Side-chain requirements of a minibinder against a YCII-related protein

The target was a bacterial YCII-related domain-containing protein, of which the sequence used may represent a single domain. Its binding site comprised helical surfaces, a neighbouring strand and proline-containing loops.

Target sequence: MKFLCIYKSSKPEGTPPTQREMAEMGKLIEESVKSGILISTEGCLPSAKGARVRLSSGKFTVTDGPFTESKEIVGGFALIRANSKEEAIEHTKDFLKIAGDGETEVRQIFEPTDFVAPGSEPNHESLVSQWTGESEED

Starting sequence of the 82-residue minibinder: GYSYVSVFRDIDDPRYLTLLLYDEDGDLYDESRFRIDERLLNAKFKAVFGVIYVFVEDKSVDEEDVREYFPEEVDFKVVYLN

Backbone model:
Amino acid sequence: MKFLCIYKSSKPEGTPPTQREMAEMGKLIEESVKSGILISTEGCLPSAKGARVRLSSGKFTVTDGPFTESKEIVGGFALIRANSKEEAIEHTKDFLKIAGDGETEVRQIFEPTDFVAPGSEPNHESLVSQWTGESEED
Amino acid sequence: GYSYVSVFRDIDDPRYLTLLLYDEDGDLYDESRFRIDERLLNAKFKAVFGVIYVFVEDKSVDEEDVREYFPEEVDFKVVYLN
Repeated sequence: MKFLCIYKSSKPEGTPPTQREMAEMGKLIEESVKSGILISTEGCLPSAKGARVRLSSGKFTVTDGPFTESKEIVGGFALIRANSKEEAIEHTKDFLKIAGDGETEVRQIFEPTDFVAPGSEPNHESLVSQWTGESEED
Repeated sequence: GYSYVSVFRDIDDPRYLTLLLYDEDGDLYDESRFRIDERLLNAKFKAVFGVIYVFVEDKSVDEEDVREYFPEEVDFKVVYLN
């Protein structure tokens, strides 16, 4: 199973990590890559560099950051593999102990096993990859 | 120093690596472009919390080989996939 883990820090944006936090995070990342738990991860620049784009009743609204009224300012994400939601939560606890006060939303990703039929249609993962577009990853 | 770092392979020429350093406000203040050696052409580069992780399958690559690509202020770690 795959889980999307969206991290939202309670610390002010731009708070630098300590040397200890950097070292411990490096060990966690190394262990998670070697064990196959960590599939992908990215961090965000401060929300002052971002925007929200809303479509409502056919009308677009663009709101530039910083997102001063939001408690849920995304700092980054990870895609992980785990055998259960409970296992994904335990890995998330390991991350939060290092990253500090905040919240991680843990969401199981749909696995498109219904596309296994012979001569079948394109799978949902291919379409999602096209939609999520370019990232700084590779 | 820097608060955020980004690293990526040049789309037009994969022999080149671009490094971006950002201050605490998220403003870019340094951009460097480096040619990488043949042993790193299949490596993956990922920035996490101010540290660059270099994922390699070739165990002949060591930290000294990688150090030359990054400014001295930049933290990195080599991770062997095998």

In the starting model, binder Val48, Phe49, Val51, Tyr53 and Phe55 covered the target helix bearing Met22, Met25, Gly26, Ile29 and Val33, while binder Tyr4 and Tyr22 met the target loop at Leu45. Binder Asp27, Lys46 and Lys77 formed salt bridges with target Lys49, Glu42 and Glu30, respectively. Each step edited the best design so far, termed the baseline. All structures and effects on binding were computed rather than measured.

1. The edit p.Tyr4Ala lowered predicted affinity. On the binder's first strand, Tyr4 had hydrogen-bonded to the backbone of target Gly14 and rested against Leu45 and Pro46. The variant could not be placed reliably, suggesting that the ring helped anchor the binder on these loops.

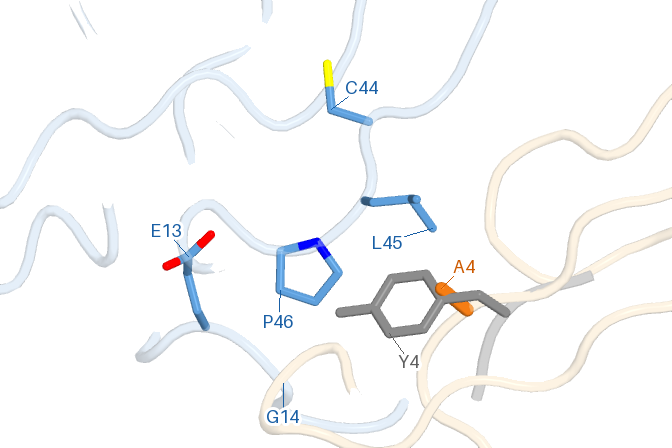
The edit p.Tyr4Ala, with the old side chain in gray, the new in orange, and target residues including Gly14, Leu45 and Pro46 in blue. Throughout, dashed lines are the polar contacts of just the one model drawn; the text follows the consensus of the predictions, so the two can differ.

2. With p.Tyr22His, p.Lys44Glu and p.Phe45Met, predicted binding was essentially unchanged, and the baseline stayed. Histidine preserved the second strand's contact with target Leu45, apparently serving as an alternative polar ring. Binder positions 44 and 45, on the fourth strand, had no persistent target contact before or after.

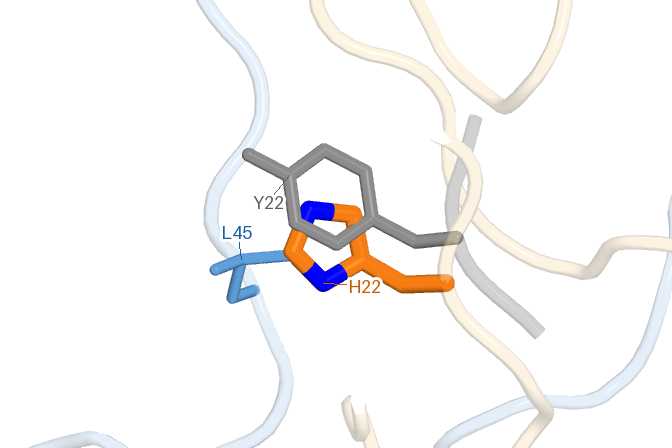
The edit p.Tyr22His beside target Leu45.

3. Combining p.Tyr4Leu, p.Tyr22Asn and p.Gly26Arg gave a poorer predicted binder. All three binder positions had faced target Leu45, and no dependable binding mode remained. Losing both rings was a plausible cause, although the bulky arginine in the loop could also have contributed.

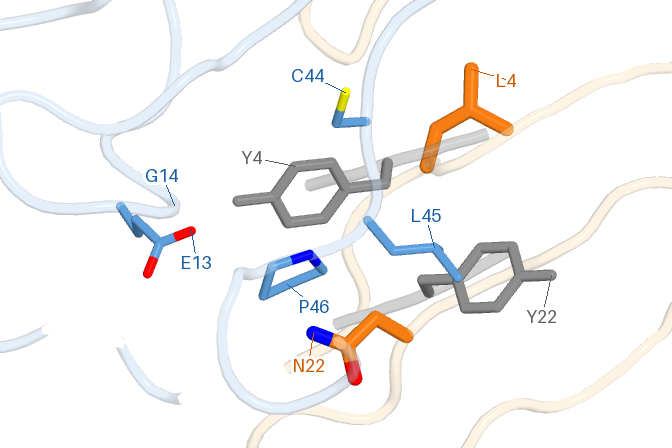
The edits p.Tyr4Leu and p.Tyr22Asn with target Gly14, Leu45 and Pro46.

4. Predicted affinity held steady after p.Lys44His, which was not retained. Histidine reached the backbone of target Thr132 with a hydrogen bond, where lysine had lacked a stable partner. This bond lay outside the main site and perhaps offered little advantage over bonding to water.

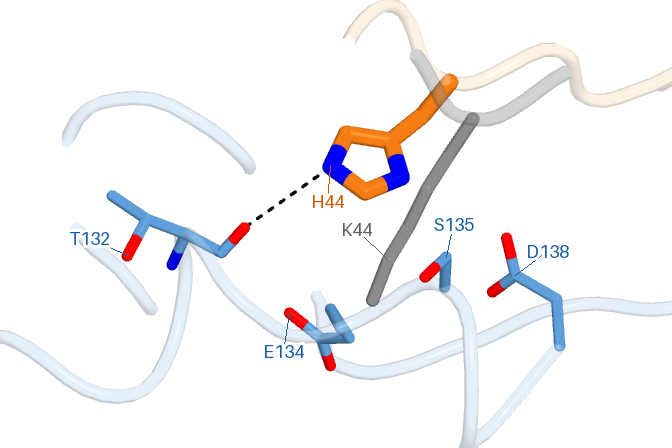
The edit p.Lys44His with target Thr132, Glu134, Ser135 and Asp138.

5. The edit p.Gly26Val was predicted to destabilize the complex. The binder's loop glycine had only grazed target Leu45, Pro46 and Lys49, yet the variant's placement became uncertain. A branched side chain may have crowded the interface or strained a turn suited to glycine.

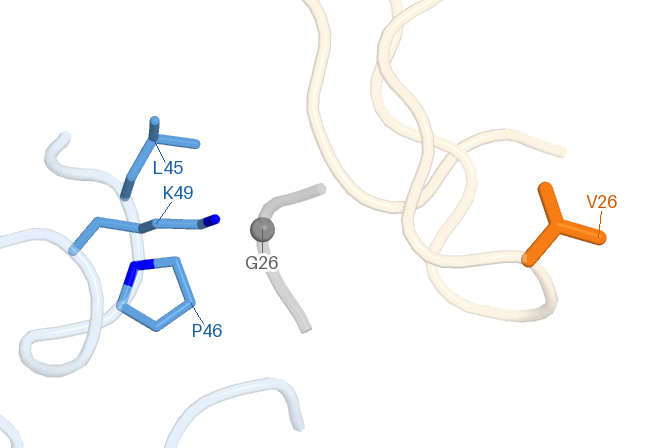
The p.Gly26Val variant laid onto the baseline pose, with target Leu45, Pro46 and Lys49.

6. For p.Glu24Asn, predicted binding was about the same, and the baseline stood. This binder loop residue exchanged a marginal contact with target Pro46 for packing against Gly14 as the pose shifted, without evident benefit.

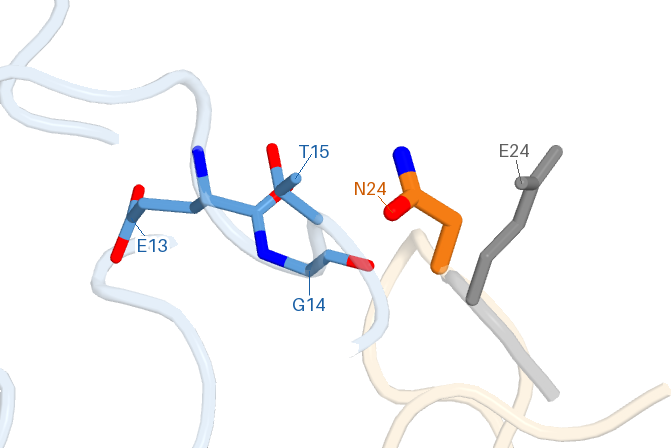
The edit p.Glu24Asn near target Glu13, Gly14 and Thr15.

7. Predicted affinity fell with p.Phe8Arg, p.Phe49Trp and p.Phe55His. Binder Phe49, in a loop, had contacted target Met25 and Phe95, and Phe55, on the fifth strand, had contacted Val33; the variant had no reliable placement. Binder Phe8 had lacked a steady target contact, so a charge there might have disturbed the fold, but no edit could be blamed individually.

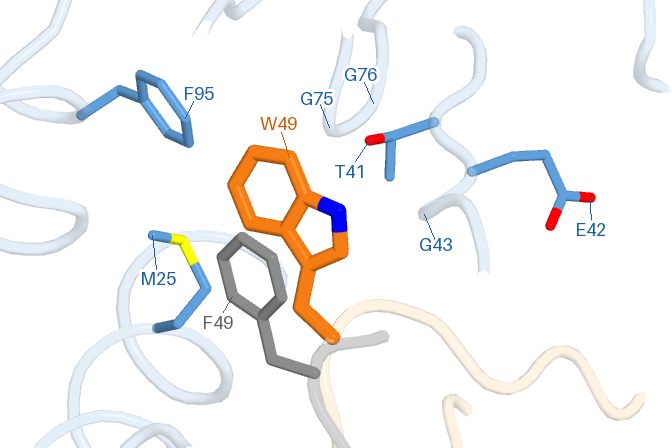
The edit p.Phe49Trp among target residues including Met25, Thr41 and Phe95.

8. The edit p.Asp27Asn made no appreciable difference to predicted affinity and was set aside. The binder loop's salt bridge to target Lys49 became a hydrogen bond, and the pose moved. A neutral polar partner thus appeared sufficient for this lysine.

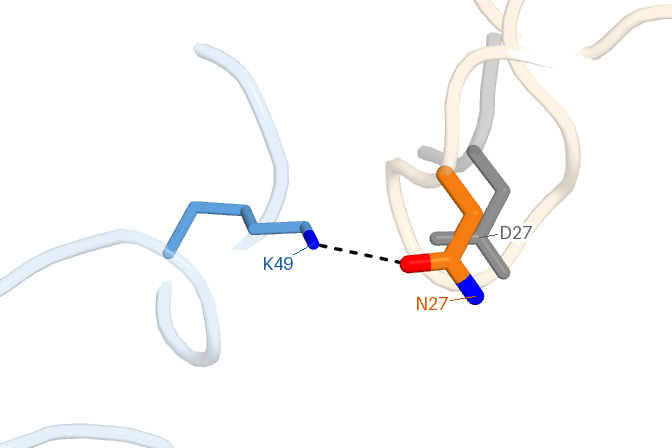
The edit p.Asp27Asn beside target Lys49.

9. After p.Lys77Asn, predicted binding remained level with the baseline, which was kept. This sixth-strand residue traded its salt bridge with target Glu30 for a hydrogen bond to the Met22 backbone. Binder Val48 and Phe49 also lost contact with target Ile29 and Met25, respectively, so gains and losses may have cancelled.

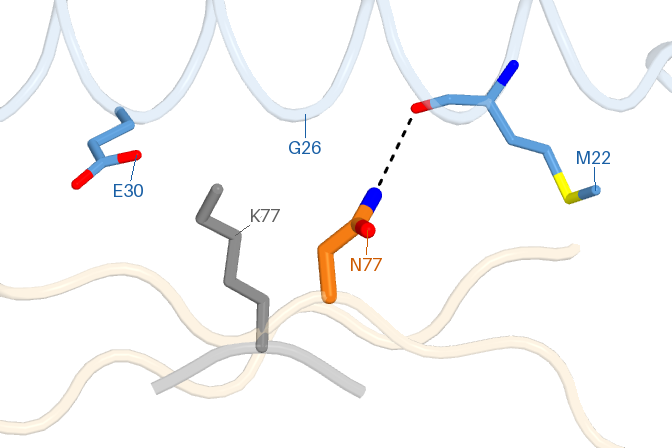
The edit p.Lys77Asn with target Met22, Gly26 and Glu30.

10. The edit p.Lys46Phe produced a far better predicted binder, which became the baseline. On the fourth strand, lysine had made a salt bridge with target Glu42 and a hydrogen bond to the Thr41 backbone; phenylalanine instead lay against Val33, Leu38 and Ser40. Burying this largely nonpolar patch probably outweighed the polar interactions, which carry a cost in desolvation. Elsewhere, binder Val48 gained target Met25, and binder Phe49 left Phe95 while gaining Pro17 and Glu21. Binder Tyr4 lost its hydrogen bond to target Gly14, and binder Val51 its contact with Met22.

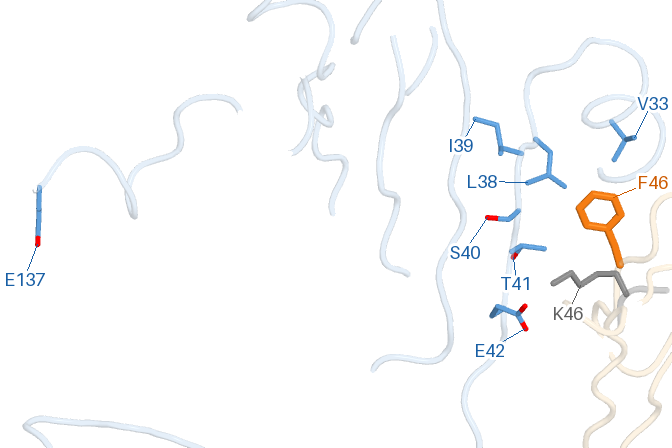
The edit p.Lys46Phe with target residues including Val33, Leu38, Ser40, Thr41 and Glu42.

11. Together, p.Ser3Arg, p.Val48Ile and p.Leu81Gln reduced predicted binding. Unlike serine, arginine on the first strand bonded to the backbone of target Thr15 and touched Pro16. Binder Ile48, on the fourth strand, kept target Met25 and Ile29 and added Thr41, while Gln81, on the sixth, still skimmed target Val33 but no longer Lys34. These mostly added contacts did not explain the decline.

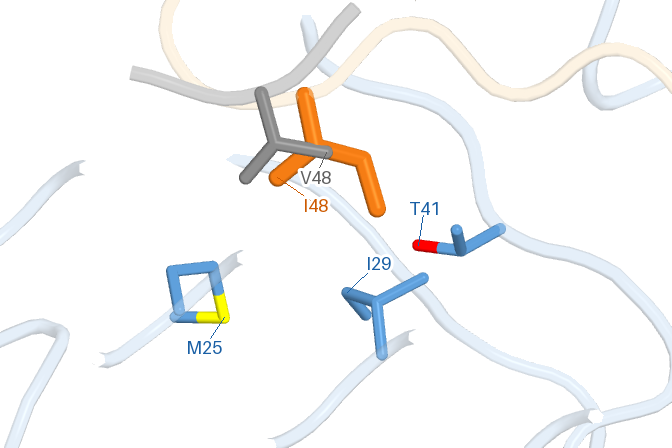
The edit p.Val48Ile with target Met25, Ile29 and Thr41.

12. Predicted affinity fell sharply with p.Tyr22Phe. The ring still met target Leu45, while binder Tyr53 gained a hydrogen bond to the target Gly26 backbone and binder Phe49 lost Glu21. These changes hardly accounted for so large an effect. Since histidine had been tolerated in step 2, albeit in another background, a polar group on the ring may have mattered.

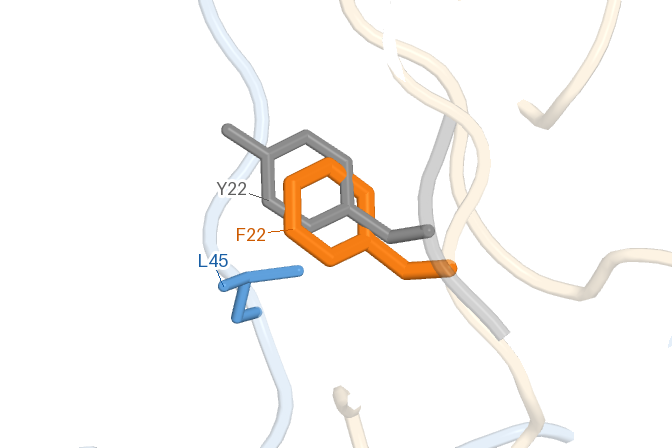
The edit p.Tyr22Phe beside target Leu45.

13. The variant carrying p.Phe46Met, p.Phe49Ile and p.Tyr53Asp was a far poorer predicted binder. In a shifted pose, binder Met46 only brushed target Val33, Leu38 and Thr41, and Ile49 exchanged target Glu21 and Met22 for Phe95 and Ala99. Binder Asp53, on the fifth strand, kept target Ile29 but lost Gly26. Removing three rings and placing a charge beside a nonpolar surface were both plausible penalties.

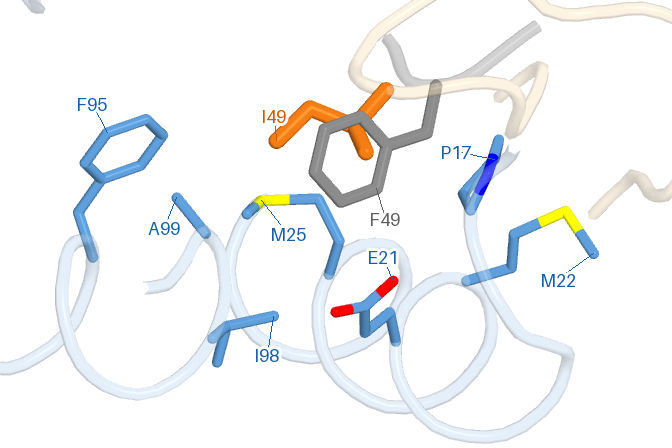
The edit p.Phe49Ile among target residues including Pro17, Met25, Phe95 and Ala99.

14. The edits p.Phe46Met, p.Val48Leu and p.Phe49Leu were predicted to destabilize the complex greatly. Binder Met46 held only target Val33, Leu48 kept valine's partners, and Leu49 lost target Glu21 and Met22. All remained hydrophobic, which suggested that shape and coverage also mattered, although their separate effects were unresolved.

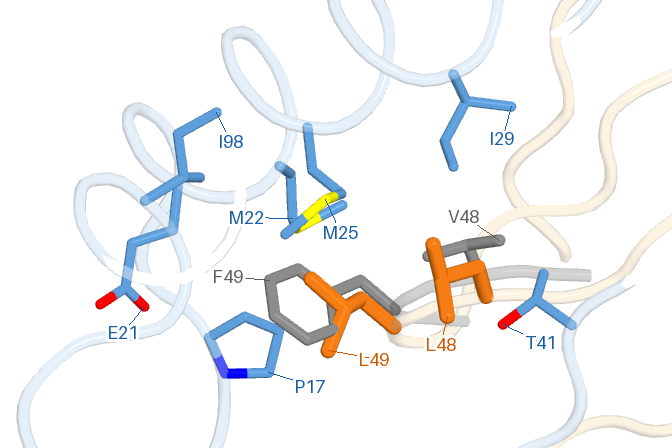
The edits p.Phe49Leu and p.Val48Leu with target residues including Pro17, Met25 and Ile29.

15. With p.Glu24Arg, predicted affinity was lower. Like glutamate, arginine made only glancing contact with target Pro46, while binder Phe49 lost target Glu21. The charge reversal may have acted indirectly, as the local contacts offered no explanation.

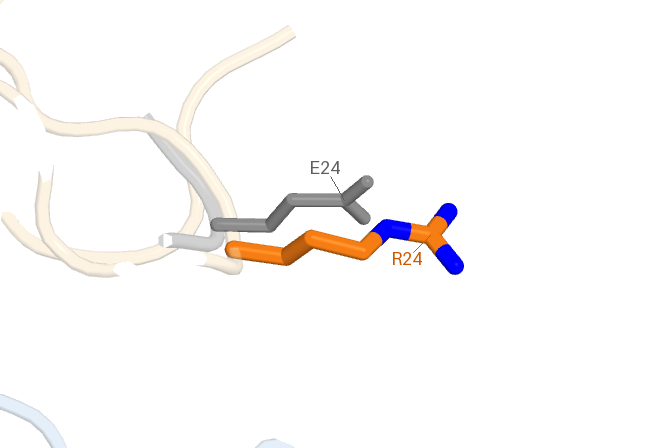
The edit p.Glu24Arg, with no target residue near enough to be drawn.

16. Predicted binding improved with p.Ser3Arg, p.Phe49Trp and p.Leu81Gln, and all three entered the baseline. Binder Trp49 retained target Pro17, Glu21, Met22 and Met25 and extended to Ile98 and Ala99. Binder Arg3 and Gln81 touched the target only lightly, and binder Lys77 gained packing against Glu30. The larger indole plausibly filled the space between the helices, but it was never tested alone: its companions had appeared with Ile48 in step 11, and tryptophan itself in the poorer variant of step 7.

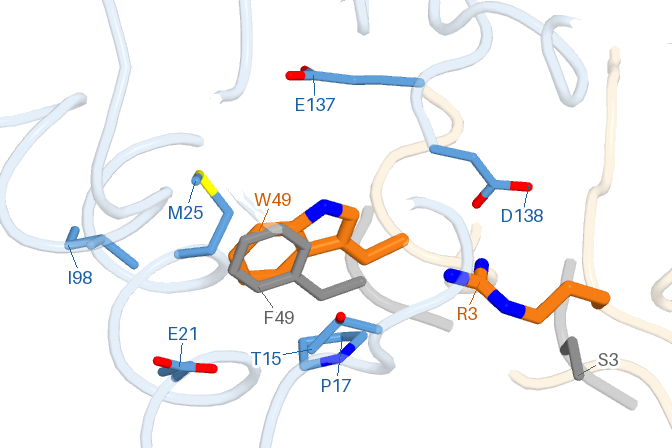
The edits p.Phe49Trp and p.Ser3Arg with target residues including Thr15, Pro17, Glu21, Met25 and Ile98.

17. Predicted affinity rose with p.Phe55Met, which was carried forward. Phenylalanine had spanned target Ile29, Glu30 and Val33, whereas methionine contacted only Val33. As the pose shifted, binder Phe46 exchanged target Val33 for Ile29 and Thr41, binder Val79 gained Val33, and binder Lys77 lost its packing against Glu30. The flexible side chain may have allowed its neighbours to settle more favourably.

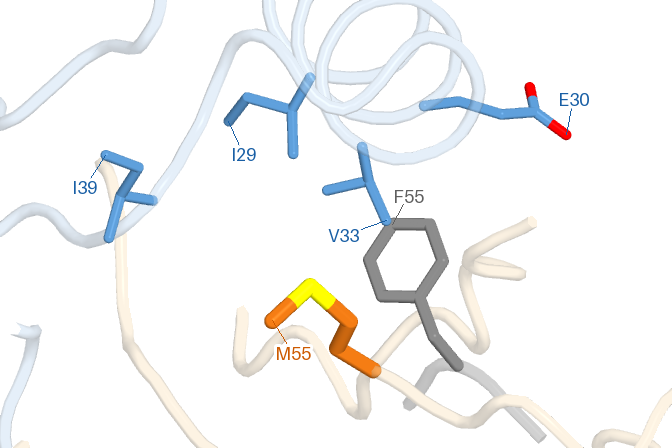
The edit p.Phe55Met with target Ile29, Glu30, Val33 and Ile39.

18. The edit p.Val79Glu reduced predicted binding. This sixth-strand position still contacted target Glu30 and Val33, but now brought a carboxylate close to that of Glu30, making charge repulsion the likely cause.

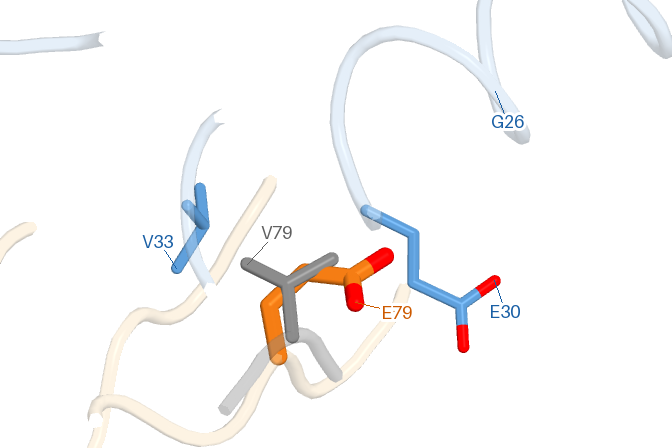
The edit p.Val79Glu with target Gly26, Glu30 and Val33.

The best design was that of step 17, carrying p.Ser3Arg, p.Lys46Phe, p.Phe49Trp, p.Phe55Met and p.Leu81Gln. It was a far better predicted binder than the starting design, and its interface was modelled with confidence.

Final sequence: GYRYVSVFRDIDDPRYLTLLLYDEDGDLYDESRFRIDERLLNAKFFAVWGVIYVMVEDKSVDEEDVREYFPEEVDFKVVYQN

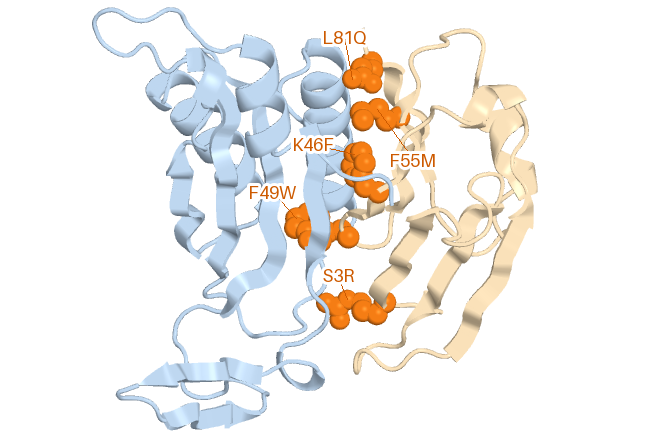
The final complex, with the target in pale blue, the binder in pale orange and side chains differing from the start as orange spheres.

Overall, the predictions favoured a closely fitted hydrophobic face. Its best-supported element was phenylalanine at binder position 46, finally set against target Ile29, Leu38 and Thr41. Binder Trp49, supported only in combination, reached from target Pro17 and Met25 to Ile98 and Ala99. Binder Val48 and Tyr53 covered target Ile29, while flexible Met55 and uncharged Val79 met target Val33. At the target's Leu45 loop, the predictions favoured binder Tyr4, a polar aromatic residue at position 22 and glycine at position 26.

Peripheral polar contacts appeared less decisive, since binder Asp27 and Lys77 each tolerated asparagine in the starting design. The predictions disfavoured truncating binder Tyr4, removing the Tyr22 hydroxyl, enlarging Gly26, and placing arginine at position 24 or an acid at position 79. They also weighed against combinations that enlarged Val48 or replaced the rings at positions 46 and 49 with aliphatic side chains.